Mutating a minibinder against a bacterial glutamyl-tRNA amidotransferase

The target, a bacterial glutamyl-tRNA amidotransferase or possibly one domain of it: MARIDDDLKKAMLARAAERLSVLRMLKSAIKYAAIENAGASASAVPTDADVTTVLRKEVKKRQDAVAGFESGGRPELAAKEQAEIAILDEYLPTPLSPAELEEIVKASIAEVGATGKAQMGQVIKAAQAKAAGRVDGKTLSQLVQKLLP

The starting binder, 78 residues long: SRRRRRELRRIAEIFAAAVEAFARRAPPSLREPLEIYLEGFRELVRELRDDPDVNLDRAEEHLRSAMEHFIRFARRNA

Backbone model:
Amino acid sequence: MARIDDDLKKAMLARAAERLSVLRMLKSAIKYAAIENAGASASAVPTDADVTTVLRKEVKKRQDAVAGFESGGRPELAAKEQAEIAILDEYLPTPLSPAELEEIVKASIAEVGATGKAQMGQVIKAAQAKAAGRVDGKTLSQLVQKLLP
Amino acid sequence: SRRRRRELRRIAEIFAAAVEAFARRAPPSLREPLEIYLEGFRELVRELRDDPDVNLDRAEEHLRSAMEHFIRFARRNA
Repeated sequence: MARIDDDLKKAMLARAAERLSVLRMLKSAIKYAAIENAGASASAVPTDADVTTVLRKEVKKRQDAVAGFESGGRPELAAKEQAEIAILDEYLPTPLSPAELEEIVKASIAEVGATGKAQMGQVIKAAQAKAAGRVDGKTLSQLVQKLLP
Repeated sequence: SRRRRRELRRIAEIFAAAVEAFARRAPPSLREPLEIYLEGFRELVRELRDDPDVNLDRAEEHLRSAMEHFIRFARRNA
């Protein structure tokens, strides 16, 4: 939260209108999520989980819009959405490298004792827990499918 | 557009007033969350009034989110 506030001030000073719009929206969304998650509590201090959940939701919305604009022949609008995704990604945990992801999938296959695609769901579940949100589900599913015997 | 900008600003003003009205009858324990909603709507009003570079799509998205969260909060605490 403090890093977002600092970057918001920098965007205002630099007159970076697109970045400013994204960060204003992000800051507000995080605050509202914190209130909702706190329930009846008087404290509405955002947690790291609140921030990460909002970021993933906002990224997903824009990823869906990119797919829609690309399929609709509007690549200029898709590019605008991708630029906003890049801004939001600055605040997400570092993505797993291909090597890190491969190690996690192999460890998950071994943990489950998977011998084939019948255990694919179990392997994906175990790998998702180990990845801690640092990989999207489609990428993970594709790698599990590739590495399963 | 100027018309869309004015309409979004007016909706934000209406909701700021709605939060204030709710806050007058709400118990003191709800004061902090209500101030957060109020400031959210007030910030939208200022952006839509004062910032010539405001992205209207993002402002509308923010407004809808603020409205949805406040409405759920108000129903839960009615």

The site is mostly helical, and the binder meets it mainly through helices 2 and 3. At one end, target Y32 and I35 offer packing surface to binder P33, I36, Y37, A66, H69 and F73, with target E36 alongside. Elsewhere charges dominate: target R24 pairs with binder E47 and D51, target K61 and R62 with binder E61, and target E84 with binder R58. Every structure and binding outcome here is a computational prediction, with no experimental measurement behind it. All mutations are in the binder, and each variant is built on the current lead, initially the starting design.

1. E32D+E43R is predicted to impair binding. Both helix 2 glutamates are peripheral, E32 grazing target A44 and E43 grazing target R24. An arginine at 43 could repel R24, but the variant has no reliable pose in which to check that.

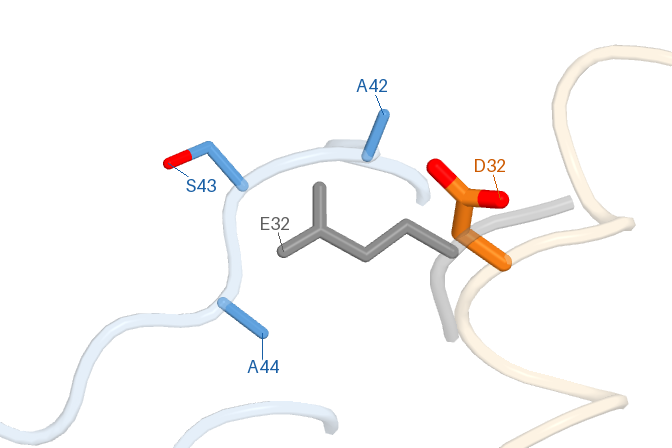
E32D near target A42, S43 and A44, with the old side chain gray, the new one orange and target residues blue. Dashes in these pictures mark polar contacts in a single prediction; the discussion ignores those that don't recur across predictions.

2. The interaction made by the S65W+H69K variant is predicted to lose strength. On helix 3, S65 only brushes target Y32, while H69 packs against it and hydrogen-bonds to target E36. Lysine could pair with E36 but has no ring, and tryptophan may crowd Y32; the binder's placement is too uncertain to tell.

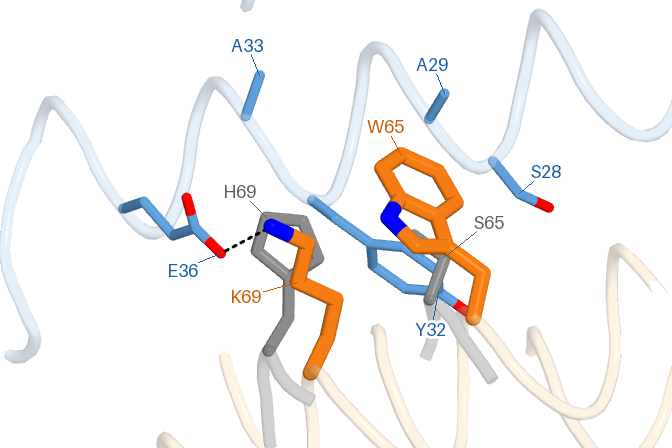
H69K and S65W with target S28, Y32 and E36.

3. Against the current lead, I36Y+A66L is predicted to make a far poorer binder. I36 rests on target K31, Y32 and I35, and A66 meets Y32 from helix 3. No convincing complex emerges. Both replacements are larger, so I suspect crowding around the target tyrosine.

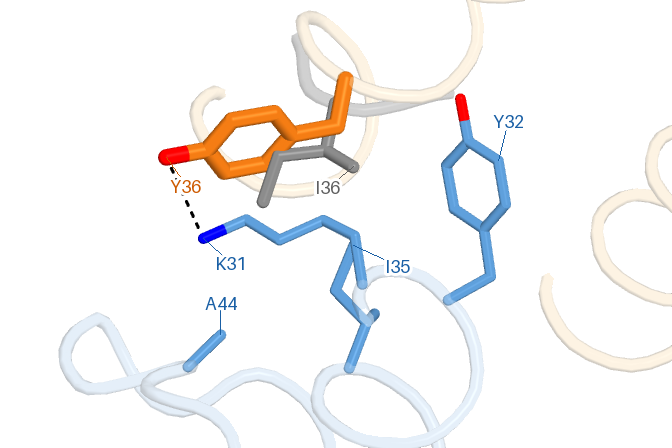
I36Y with target K31, Y32 and I35.

4. N55D+E61A makes no real difference to predicted binding. Loop residue 55, previously just grazing target S21 and E84, gains a salt bridge to target K80 but brings a negative charge near E84. A61 gives up the bridges to target K61 and R62 while escaping the like charge of target E58. Binder I36 and H62 also lose touch with target Y32. Gains and losses may cancel, and the lead is unchanged.

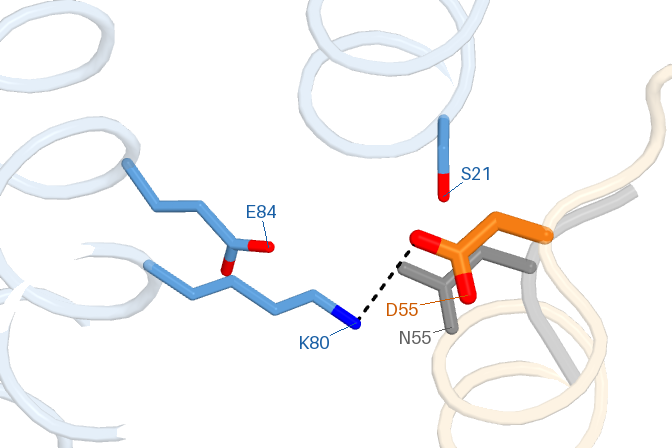
N55D with target S21, K80 and E84.

5. The A66M+H69S variant is expected to interact more weakly than the current lead. Both original residues lie against target Y32. Methionine needs more room than alanine, and serine is probably too short to reproduce the histidine's packing and its bond to target E36, though no dependable pose confirms this.

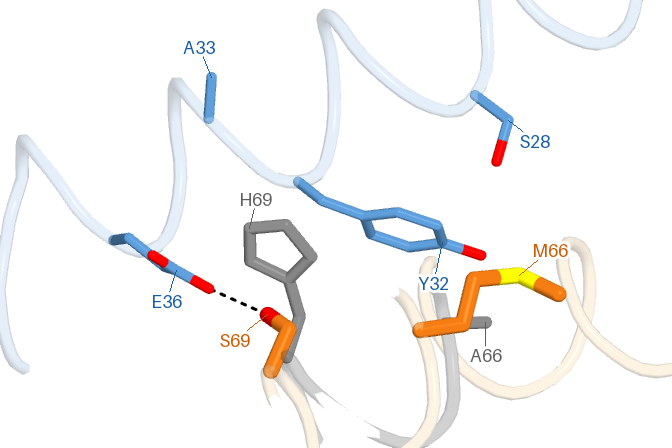
H69S and A66M with target Y32, A33 and E36.

6. R58L+E61M is predicted to leave a much poorer binder. On helix 3, R58 packs against target S21 and E84 and pairs with the latter, despite lying near target R62; E61 pairs with target K61 and R62. Hydrophobic side chains can make none of these salt bridges, and the variant finds no clear placement.

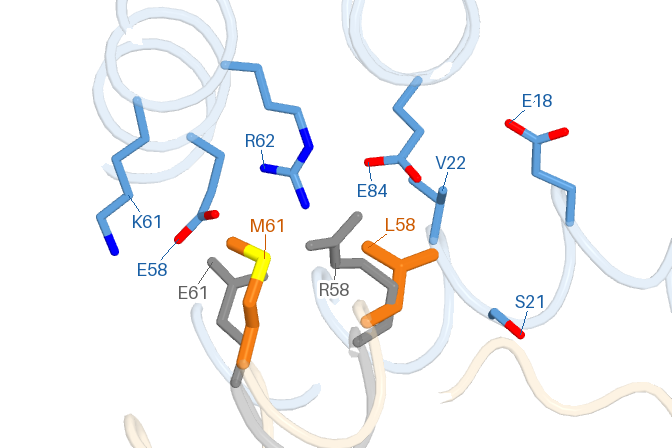
R58L and E61M with target S21, K61, R62 and E84.

7. E32W+R58Q+H62V is expected to weaken binding. Glutamine lacks the charge that pairs R58 with target E84, and valine cannot make the hydrogen bonds from H62 to target S28 and Y32. A bulky ring also arrives at the rim near target A44. With the pose unresolved, I cannot separate these effects.

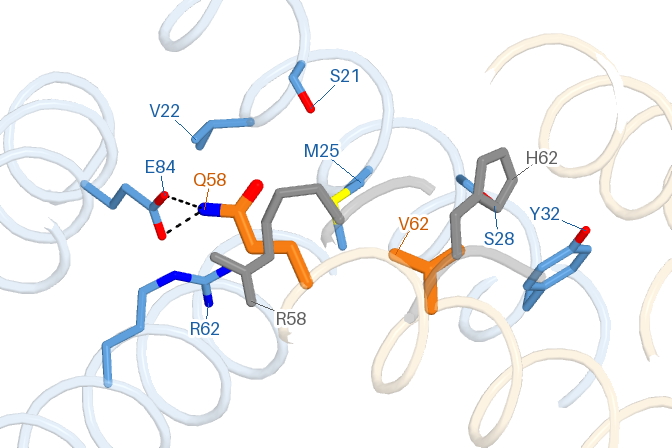
R58Q and H62V with target S28, Y32, R62 and E84.

8. The modelled interaction of the P33E+I36V+H62Q variant loses a great deal of strength. P33 and I36 both cover target I35, and H62 leans on target S28 and Y32. A charge beside nonpolar I35 may be costly, but three contacts change at once and no trustworthy structure results.

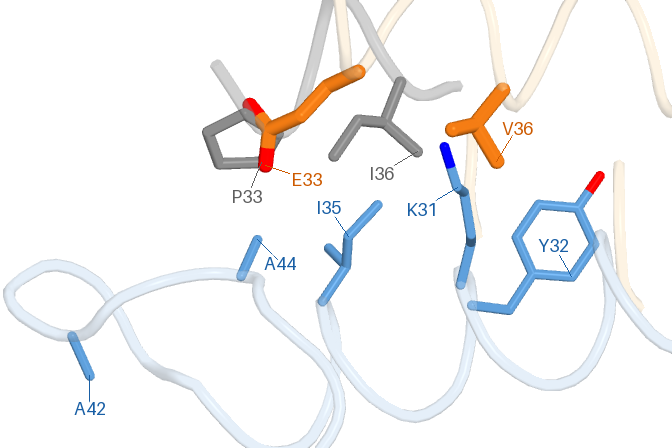
I36V and P33E with target K31, Y32 and I35.

9. Against the current lead, R58M+A66L is predicted to give a far weaker binder. Methionine cannot keep the salt bridge to target E84, and leucine again adds bulk where A66 meets target Y32. The pose is uncertain, although every enlargement of A66 so far has accompanied a predicted loss.

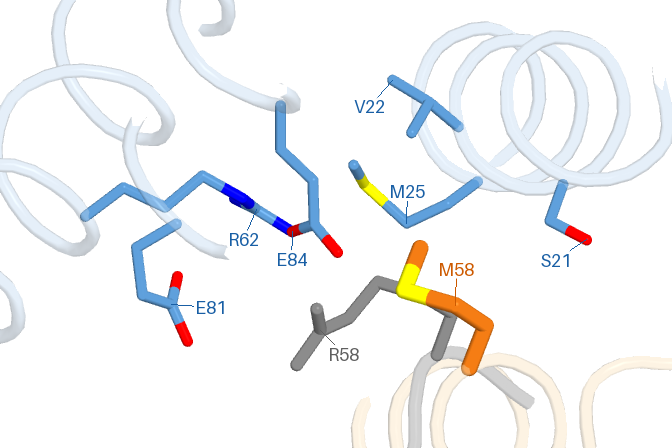
R58M with target S21, R62, E81 and E84.

10. Y37S+D51M+A66E is predicted to impair binding severely. Serine removes the helix 2 ring that spans target Y32 and I35, methionine removes a loop charge paired with target R24, and glutamate puts a larger, charged group at the alanine's contact with Y32. Any of these could matter, and the binder cannot be placed with confidence.

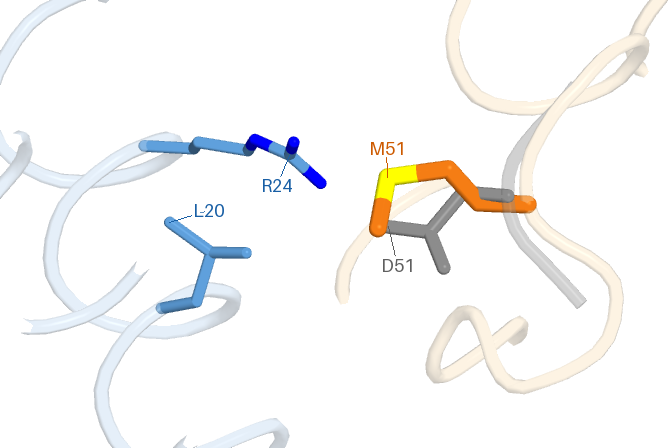
D51M near target L20 and R24, with the variant superposed on the current lead's pose.

11. The D53A+D57F+R58M variant is predicted to interact far more strongly, and it becomes the current lead. D57 had no stable partner, whereas F57 on helix 3 packs against target A65 and F69. M58 trades the bridge to target E84 for packing along target R62 and E81, ending the repulsion from R62. Residue 53, which only skimmed target A17, now makes a backbone hydrogen bond to target K80. Binder N55 engages target K80 and E81, and E43 settles against target R24, while the bridges from binder D51 to R24 and E61 to R62 go. Burying nonpolar surface plausibly outweighs those exposed ion pairs. No single mutation can take the credit, and R58M fared badly alongside A66L, so its context seems to matter.

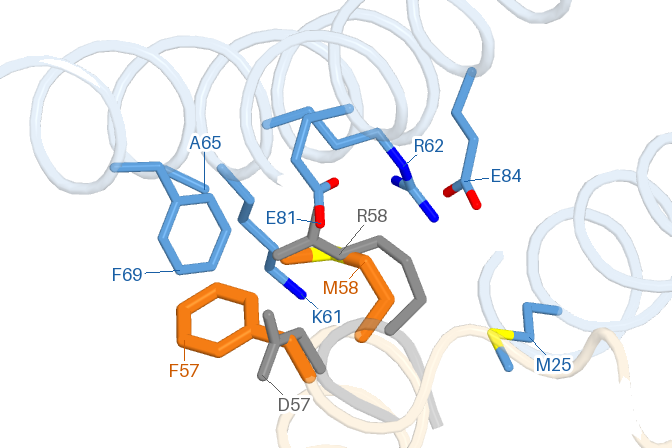
R58M and D57F with target R62, A65, F69 and E81, the previous binder superposed on the variant's pose.

12. Against this new lead, Y37I+D51S is predicted to leave a much poorer binder. I37 still packs on target Y32 and makes a backbone hydrogen bond with it, but no longer reaches target I35. The contacts of binder P33 with I35, I36 with Y32, and H69 with target E36 also lapse, although M58 and H62 find new partners. Position 51 is marginal before and after, so I suspect the missing tyrosine ring loosens this whole patch.

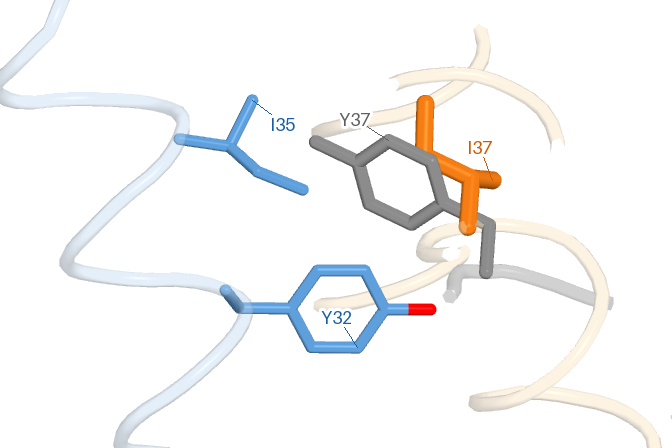
Y37I with target Y32 and I35.

13. A23K+E32K+R49E leaves predicted binding about as it is, and is not kept. Positions 23, on helix 1, and 49, on helix 2, have no steady contact with the target either way. Residue 32 merely shifts its glancing touch from target A44 to A42, so these charges seem too peripheral to matter.

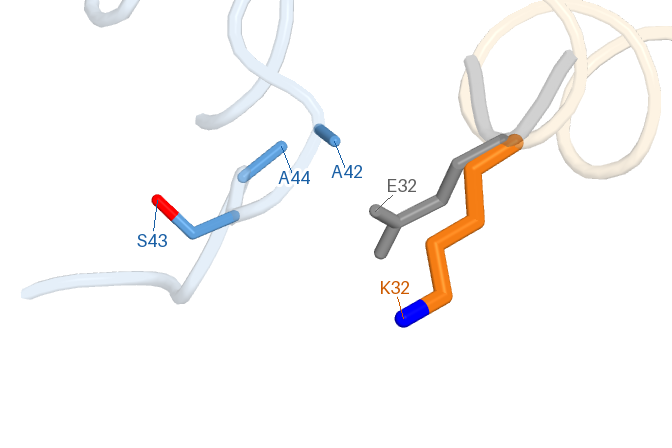
E32K near target A42, S43 and A44.

14. The L30Y+E43L+D51K variant is expected to match the strength of the current lead, which stays. Y30 firms up a slight contact with target A40. L43 keeps the packing on target R24 but loses the salt bridge, and K51, replacing a barely engaged aspartate, puts a positive charge near R24. New contacts from binder E47, M58 and H62 to target M25, K61 and S28, respectively, may offset the poorer electrostatics.

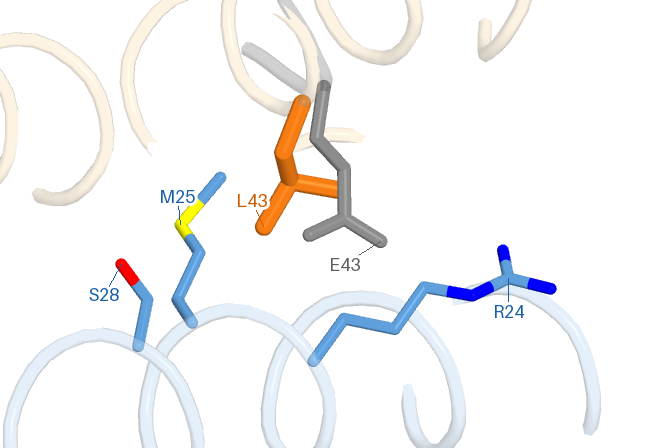
E43L with target R24, M25 and S28.

15. N55Y+F57H+H69G is predicted to make a far poorer binder. The pose shifts. Y55 packs on target E18, S21 and K80 without the asparagine's hydrogen bonds to target E81 and E84. H57 leaves target A65 and F69 for E84, while G69 gives up target Y32 and barely reaches E36. Binder M58 slides toward target S21, V22 and M25. Both ends of the interface are disturbed, which probably explains the size of the loss.

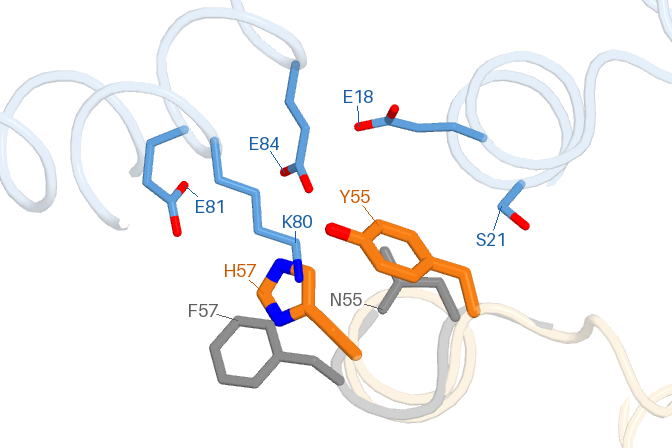
N55Y and F57H with target S21, K80, E81 and E84, the previous binder superposed on the variant's pose.

16. F57R+R76F is expected to impair binding greatly. R57 abandons target A65 and F69 to form salt bridges with target E81 and E84, close to the like charge of target R62. Binder A53 loses its bond to target K80, and D51 replaces E43 at target R24. By now R76 only grazes target E36, and F76 finds no partner, so position 57 is the likelier cause: ion pairs seem a poor substitute for its nonpolar packing.

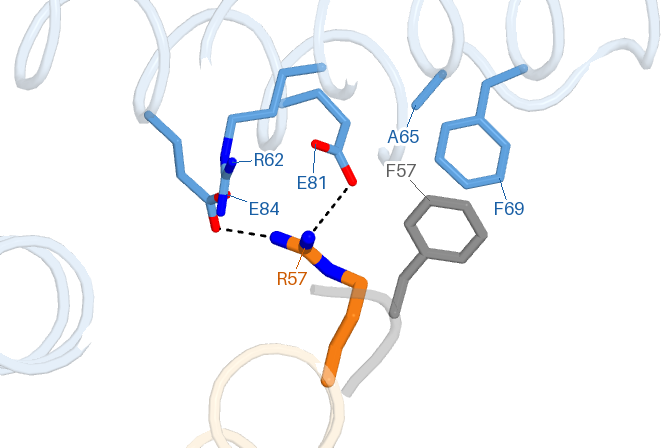
F57R with target R62, A65, F69, E81 and E84.

17. The L30G+F73N variant is predicted to hold about the same strength, and is not carried forward. Glycine drops a faint contact with target A40, and N73 only brushes target I35, where the phenylalanine packed. That contact seems dispensable, perhaps because other binder residues also cover I35.

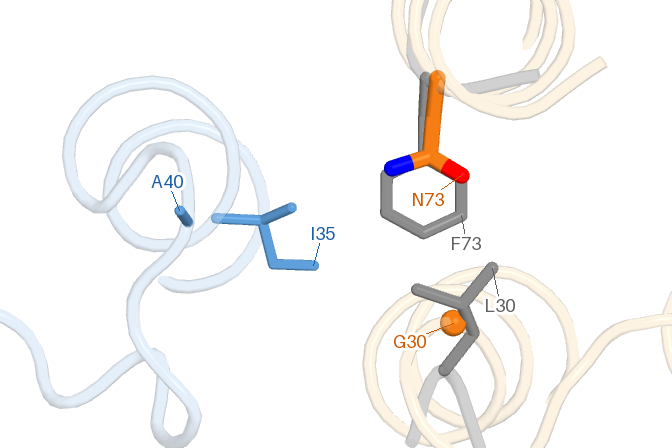
F73N and L30G with target I35 and A40.

18. Against the current lead, I36A+S65D is predicted to leave binding essentially unchanged, so the lead stands. A36 keeps only a light touch on target Y32 and I35 and none on K31. D65 turns a glancing contact with target K61 into a salt bridge, though near target E58. Either the bridge compensates or I36 contributes less than its contacts suggest.

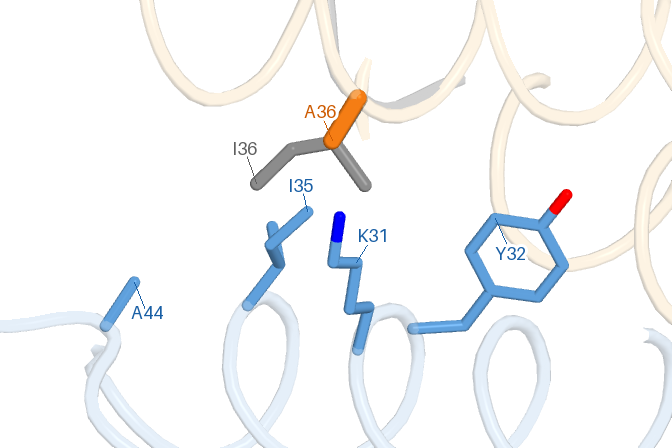
I36A with target K31, Y32 and I35.

19. E47D+D51N is predicted to improve binding, and becomes the current lead. The shorter acid on helix 2 exchanges a hydrogen bond to target S21 for a salt bridge with target R24. In the loop, D51 only skimmed target A17 and S21, but N51 packs on A17 and hydrogen-bonds to its backbone, plausibly because an amide can donate a hydrogen bond where a carboxylate cannot. Binder M58 also gains packing on target K61. The contributions are not separated.

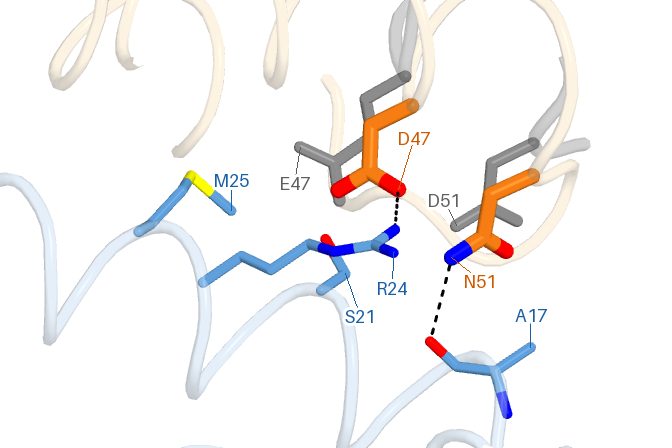
E47D and D51N with target A17, S21 and R24.

The best design overall carries E47D+D51N+D53A+D57F+R58M. It has a confidently modelled interface and is predicted to bind far better than the start.

Its sequence: SRRRRRELRRIAEIFAAAVEAFARRAPPSLREPLEIYLEGFRELVRDLRDNPAVNLFMAEEHLRSAMEHFIRFARRNA

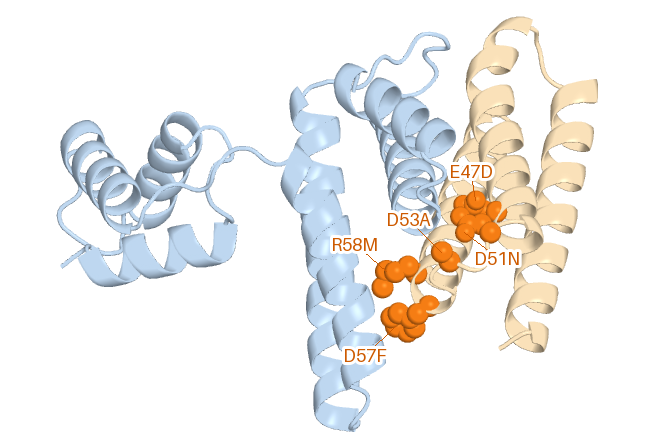
The whole final complex, with the target pale blue, the binder pale orange and side chains that differ from the start as orange spheres.

The predictions favor a binder that packs against two separate patches of this target. For target A65 and F69 they favor a nonpolar ring at binder 57, as in phenylalanine, with methionine at 58 lying along target K61, R62 and E81. For target Y32 and I35 they favor tyrosine at 37, a small alanine at 66, and histidine at 69, which also bonds to target E36. Binder P33 and R72 complete that patch. I36 and F73 pack there too, but each can be trimmed in a variant with little predicted cost.

Polar contacts support the packing: a short acid at binder 47 for target R24, an amide at 51 for the backbone of target A17, alanine at 53 with its backbone bond to target K80, and asparagine at 55 for target E81 and E84.

The predictions argue against histidine or arginine at binder 57, enlarging A66, and replacing Y37, H62 or H69, although these changes always came with others, so each assignment is an inference. Extra salt bridges do not reliably help, and changing the charges at binder 23, 32 and 49 together brings no predicted gain.